Target, a DUF4224 domain-containing protein from unclassified Betaproteobacteria: MAAVRTELLPAELESLRRLTLGTAKRRIPAEHGAKLVRCGFAKDQAGVLIITIRGHAKLAFEITRSSWFATPV

Starting design, an 87-residue minibinder: SIEEIEKEIKKIFEAPVPEEDINDESAPGLKAAIISRLEKLIKLLKKLIKAIRKSNLSKKEKRRKIKRLRKMIKNRKMHLKRIKAMN

Modelled complex:
Amino acid sequence: MAAVRTELLPAELESLRRLTLGTAKRRIPAEHGAKLVRCGFAKDQAGVLIITIRGHAKLAFEITRSSWFATPV
Amino acid sequence: SIEEIEKEIKKIFEAPVPEEDINDESAPGLKAAIISRLEKLIKLLKKLIKAIRKSNLSKKEKRRKIKRLRKMIKNRKMHLKRIKAMN
């Protein structure tokens, strides 16, 4: 994969997914939050990380991509 | 034609999340571009189902492949709905 400048590790992708859940389930490691903000997948609003449209797109395409390349059964 | 459809789907998955095409997080163009790409993916998955039905695969293989593709379409439609609901 040559285009990996916004690649997220599995744990970081899970942290991004957690940002779509209720506030009680949105705790993520601080280093993941910082990377998500740097990549544009989240933004910090008054100390709360909010998923962006780009973040939702990352989840949608990355999850689909994983399913597509899994061995068909 | 199955192979051609699979190549088109692979191109969609290999494209990065659109960062080069979008300069403003709140711009309507970002949302529209993402929606358009997801809708294209869903259309290609539906075309793949049709092509599989017409193929020489066994009934068992067709049923298995189509079930998987329908699940992928359902999940993508759910993601599409979530993105359309965003401001």

The site lies mainly along a helical stretch of the target, from Ile53 to Phe69. It presents the small side chains of Ala57 and Ala60, the aromatic rings of Phe61, Trp68 and Phe69, and the positive charges of Arg54, Lys58 and Arg65. The binder meets this surface with three helices and adjoining loops. All structures and outcomes are computed rather than measured, with the effect of each change inferred from a prediction of the complex. Each step starts from the best design so far, called the parent, and is compared with it.

## Step 1: P18Y

P18Y leaves predicted affinity about the same, and the parent stays. In the loop after binder helix 1, Pro18 only grazes target Arg54, and the tyrosine likewise only grazes target Thr6. Binder Leu41 gains a contact with target Thr64, but the new ring seems to find no surface to settle against.

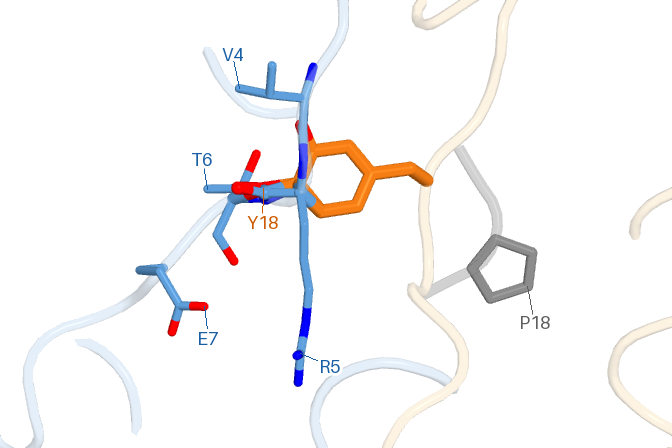
P18Y, with the old side chain in gray, the new one in orange, and target Val4, Arg5, Thr6 and Glu7 in blue. Each close-up shows one of several predicted models, with close polar atoms joined by dashes; the description keeps to bonds found in a majority of the models.

## Step 2: L41Q

L41Q is expected neither to help nor to hurt, and is not kept. Leu41, in binder helix 2, lightly touches target Thr64, whereas glutamine rests against target Phe61. Its methylene groups may supply enough nonpolar surface to stand in for leucine.

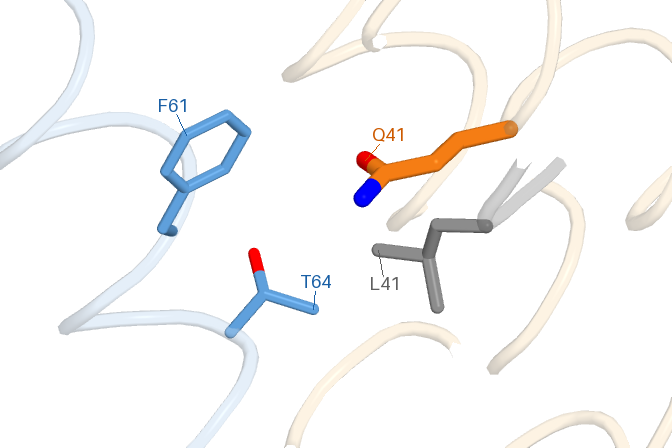
L41Q beside target Phe61 and Thr64.

## Step 3: K10E

With K10E, predicted affinity is higher, and this design becomes the parent. Lys10 in binder helix 1 lies against target Phe69, while the glutamate only brushes target Trp68. Nearby, binder Phe13 trades target Thr64 and Arg65 for Phe61 and Ile63. Binder Arg68 gains packing against target Ser67, and binder Arg76 loses its hydrogen bond to target Thr64. The benefit may come from the more hydrophobic surroundings of Phe13, or from replacing a positive charge with a negative one near target Arg65.

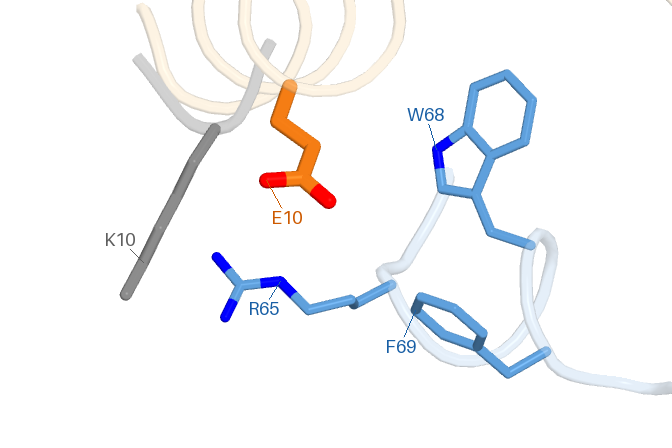
K10E with target Arg65, Trp68 and Phe69.

## Step 4: V17I

V17I is expected to help and is carried forward. Val17, in a binder loop, scarcely reaches target Ala57 and Lys58, and isoleucine packs against both. The contact between binder Arg68 and target Ser67 gained in step 3 is lost. One extra carbon probably gives the side chain the reach to close a small gap.

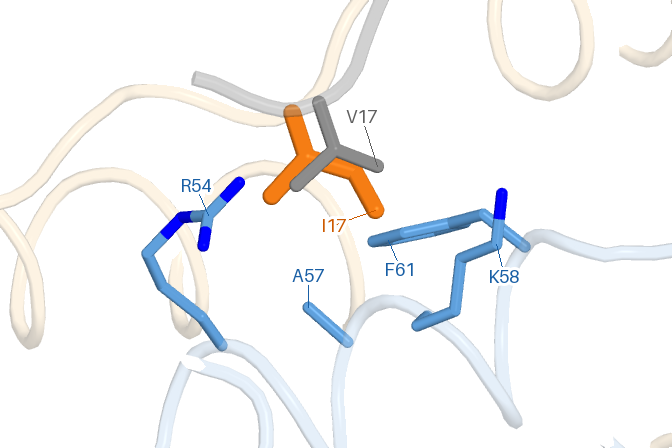
V17I with target Arg54, Ala57, Lys58 and Phe61.

## Step 5: H79F

Predicted affinity is far lower with H79F, so the parent stands. His79 in binder helix 3 hydrogen-bonds to target His56 and sits against target Leu59 and Ala60. Phenylalanine keeps that packing and adds target Ile63, but its ring has no nitrogen to make the bond. Among other shifts, binder Arg82 loses its packing and hydrogen bond at target Thr20. Extra hydrophobic contact appears to be a poor substitute for these polar links.

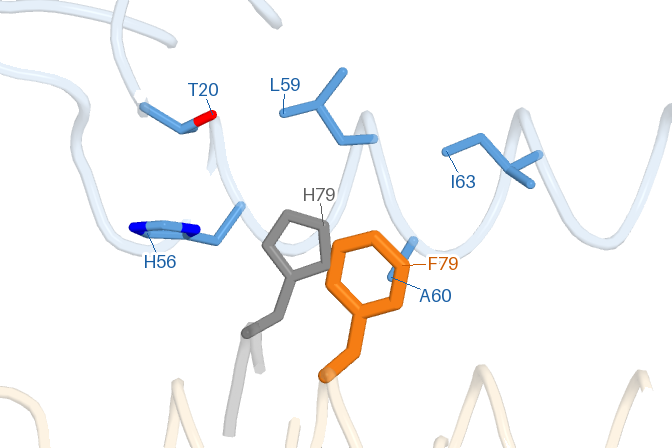
H79F among target Thr20, His56, Leu59, Ala60 and Ile63.

## Step 6: P16A

P16A makes little difference to predicted affinity and is set aside. Binder Pro16 has only a glancing contact with target Arg5, and alanine has no consistent partner. Neither that contact nor the rigidity that proline lends the loop seems to matter much.

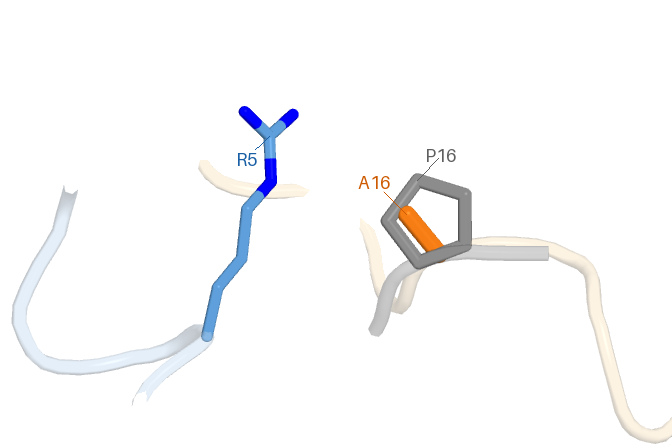
P16A near target Arg5.

## Step 7: L30W

L30W is expected to hurt and is dropped. Leu30 in binder helix 2 lies against target Arg54, and tryptophan reaches target Ile53 as well. Although some contacts form elsewhere, binder Ile17 loses target Ala57, binder Ile83 loses target Ile53, and the hydrogen bond from binder His79 to target His56 disappears. The bulky indole may win its own contact by displacing its neighbors.

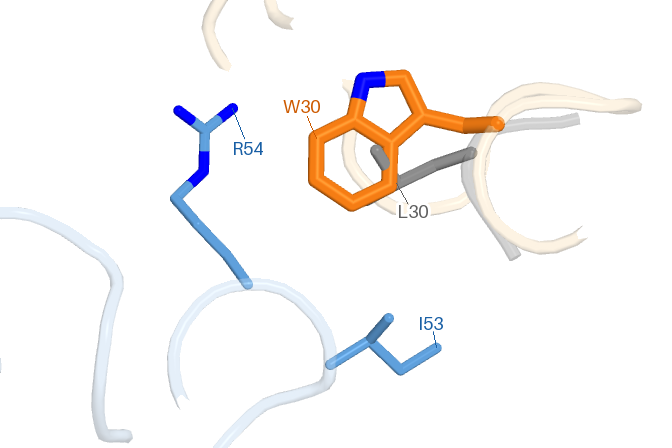
L30W beside target Ile53 and Arg54.

## Step 8: M86A

M86A lowers predicted affinity, and methionine is retained. Near the binder's C terminus, Met86 spans target Thr52 and Ile53, whereas alanine reaches only Ile53. With no other contacts altered, the likely cost is the surface that the long, flexible side chain covers at this end of the site.

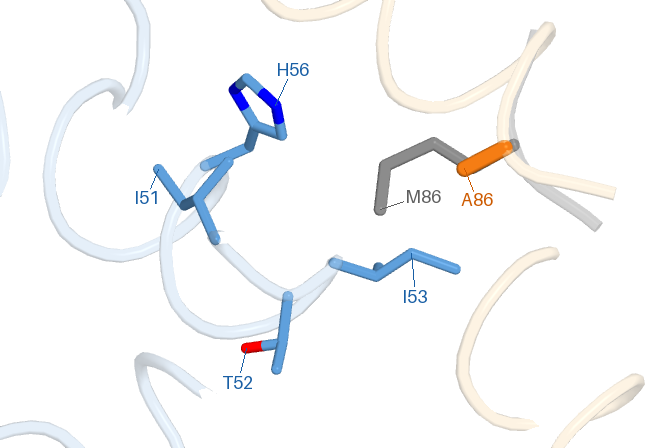
M86A with target Ile51, Thr52, Ile53 and His56.

## Step 9: E6Q

Predicted affinity is essentially unchanged by E6Q, which is not adopted. Glu6 in binder helix 1 rests on target Trp68, and glutamine makes no lasting contact. Both the charge and the contact appear dispensable, perhaps because several other binder residues also cover that ring.

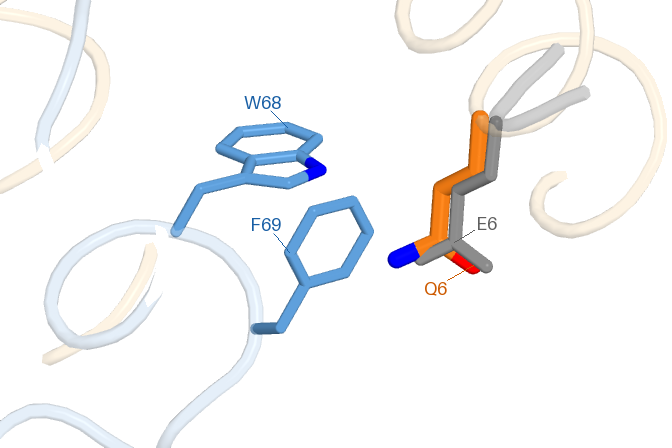
E6Q near target Trp68 and Phe69.

## Step 10: L38Y

L38Y is expected to hurt greatly and is discarded. Leu38 in binder helix 2 packs against target Phe61. With tyrosine, the binder cannot be placed reliably on the target, so there are no new contacts to interpret. One possibility is that a longer, rigid side chain with a polar tip does not fit the space that leucine fills.

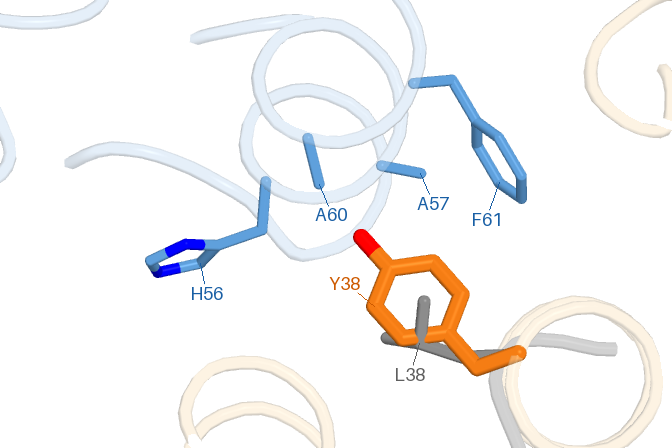
L38Y with target His56, Ala57, Ala60 and Phe61.

## Step 11: R82K

R82K is predicted to be roughly neutral, leaving the parent in place. Arg82 in binder helix 3 hydrogen-bonds to the backbone of target Thr20 and packs against both that residue and target His56. Lysine gives up the packing on Thr20 but keeps the rest, which suggests that either long, positively charged donor can serve.

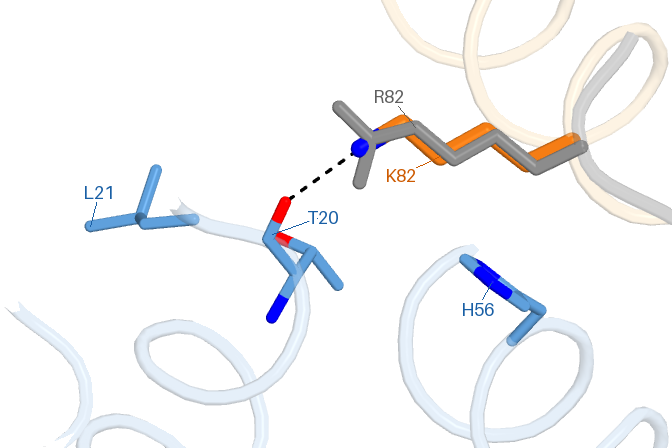
R82K beside target Thr20, Leu21 and His56.

## Step 12: R37F

Predicted affinity falls sharply with R37F, and the change is rejected. Arg37 in binder helix 2 lies against target Phe61, while phenylalanine meets target Ala60 instead and the whole binder shifts. Binder Ile12 and Leu38 also lose Phe61, and binder Ile17 loses target Lys58, although new contacts form elsewhere. Arginine can lay its flexible chain along an aromatic ring while keeping its charge in water, and a stiff phenyl group may be unable to preserve that arrangement.

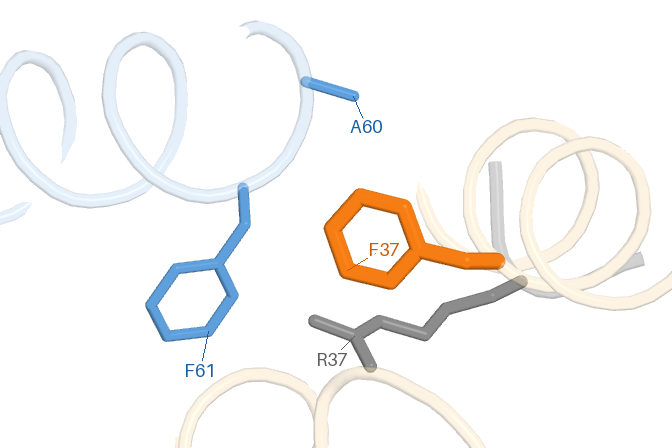
R37F with target Ala60 and Phe61, the old binder superimposed on the new pose.

## Step 13: R76L

R76L raises predicted affinity and joins the parent. Arg76 in binder helix 3 touches target Ala60 and hydrogen-bonds to its backbone. Leucine gives up the bond but packs against both Ala60 and target Thr64, whose methyl groups plausibly suit a compact nonpolar partner better than a charged one. Target Trp68 also gains packing from binder Glu10 and Leu45 and a hydrogen bond from Glu10, which may contribute. Binder Phe13 and Arg82 lose packing on target Phe61 and Thr20, respectively.

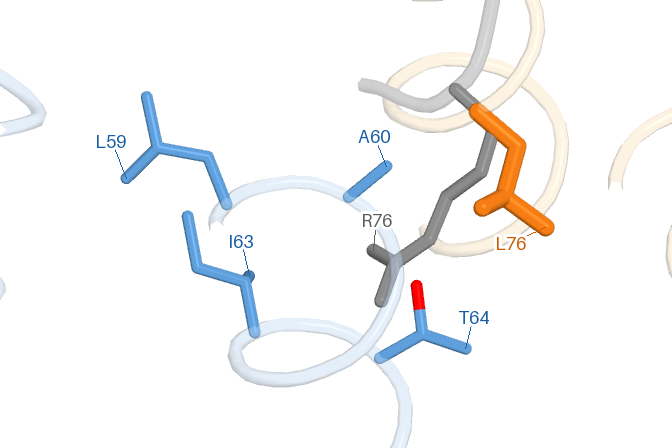
R76L among target Leu59, Ala60, Ile63 and Thr64.

## Step 14: S26N

S26N has no clear effect on predicted affinity and is not retained. Neither serine nor asparagine at this binder loop position makes a steady contact with the target, as fits an exchange of small polar residues away from the interface.

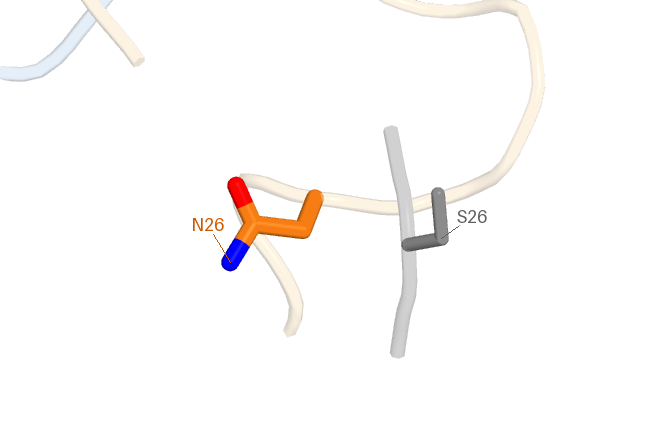
S26N, with no target residue close enough to be drawn.

## Step 15: I83P

With I83P, predicted affinity is much lower, so isoleucine stays. Ile83, late in binder helix 3, packs against target Ile53 and His56, while proline merely skims target Thr20. Binder His79 loses its hydrogen bond to His56, and binder Met86 loses target Thr52 and Ile53. Binder Asn75 picks up target Ile63 and Thr64, apparently without compensating. Proline lacks the backbone amide hydrogen that a helix uses, so it probably distorts this end of the binder as well as removing a packing side chain.

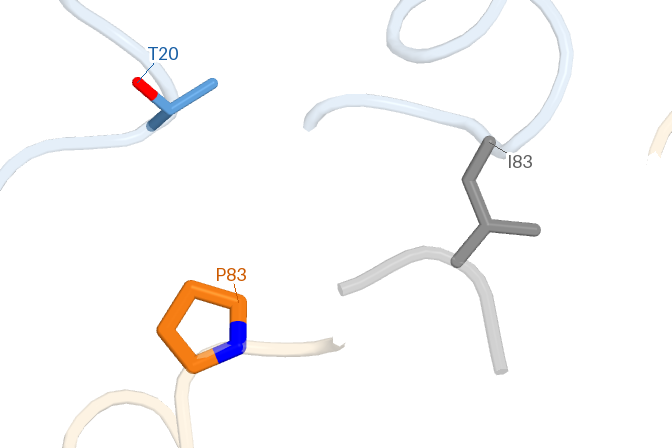
I83P near target Thr20, the old binder superimposed on the new pose.

## Step 16: A15L/K46E/A51K

A15L/K46E/A51K is expected to help, and all three changes are carried forward. In the binder loop, Ala15 has no steady target contact and leucine just reaches target Arg5. Positions 46 and 51 in binder helix 2 have none before or after. Binder Ile17 gains packing against target Arg54. These small differences do not clearly explain the outcome, and no single change can be credited.

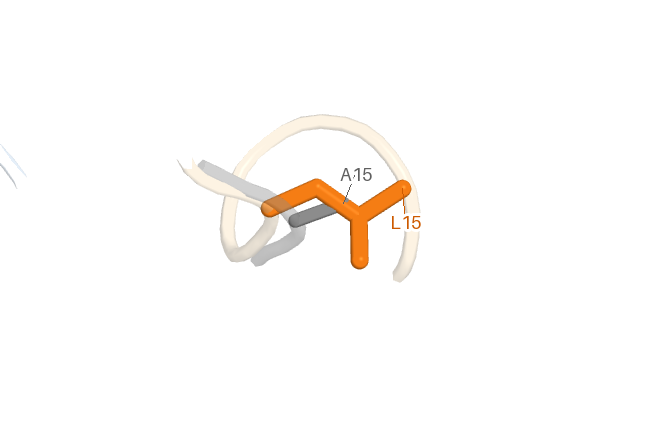
A15L, with no target residue near enough to appear.

## Step 17: I17E

I17E leaves predicted affinity about level, and the parent is kept. Binder Ile17 packs against target Arg54, Ala57, Lys58 and Phe61. Glutamate instead forms a salt bridge with Lys58, touches target Arg5 and hydrogen-bonds to the backbone of target Thr6. Elsewhere, binder Pro18 and Ile34 lose contacts with target Arg54, binder Ile12 loses target Phe61, and binder Arg68 gains target Pro72. The new polar interactions seem to offset what is lost.

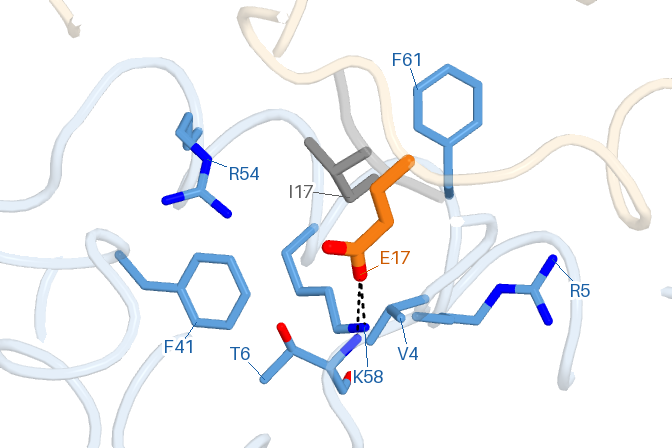
I17E with target residues including Arg5, Thr6, Arg54, Lys58 and Phe61.

## The final design and what the target favors

The best design comes from step 16 and carries K10E/A15L/V17I/K46E/A51K/R76L. Its predicted affinity is far higher than that of the starting design, and its interface is modelled with confidence.

Final sequence: SIEEIEKEIEKIFELPIPEEDINDESAPGLKAAIISRLEKLIKLLEKLIKKIRKSNLSKKEKRRKIKRLRKMIKNLKMHLKRIKAMN

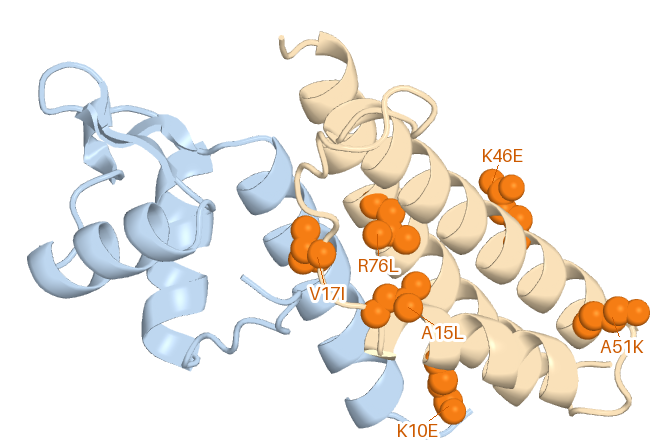
The final complex, with the target in pale blue, the binder in pale orange and the side chains that differ from the start as orange spheres.

The predictions favor a closely fitted, largely nonpolar face along the target helix. Binder Leu38 and Arg37 lie against target Phe61, and leucine is preferred to arginine at position 76, opposite target Ala60 and Thr64. At one end, binder Ile83 and the long side chain of Met86 cover target Ile53 and His56. At the other, binder Ile9, Phe13, Leu45, Leu48 and Met72 surround target Trp68, although no step tests these five.

Polar groups are favored at particular places on the binder: histidine at 79 to hydrogen-bond with target His56, and glutamate over lysine at 10, beside target Trp68. Position 17 appears to need enough reach to engage the target, through either isoleucine packing or a glutamate salt bridge. Binder positions 6, 16, 18, 26, 41 and 82 each tolerate the one alternative tried.

The predictions argue against the aromatic replacements tried at binder positions 30, 37 and 38, losing the hydrogen-bonding group at 79, placing proline in the helix at 83, and shortening the side chain at 86.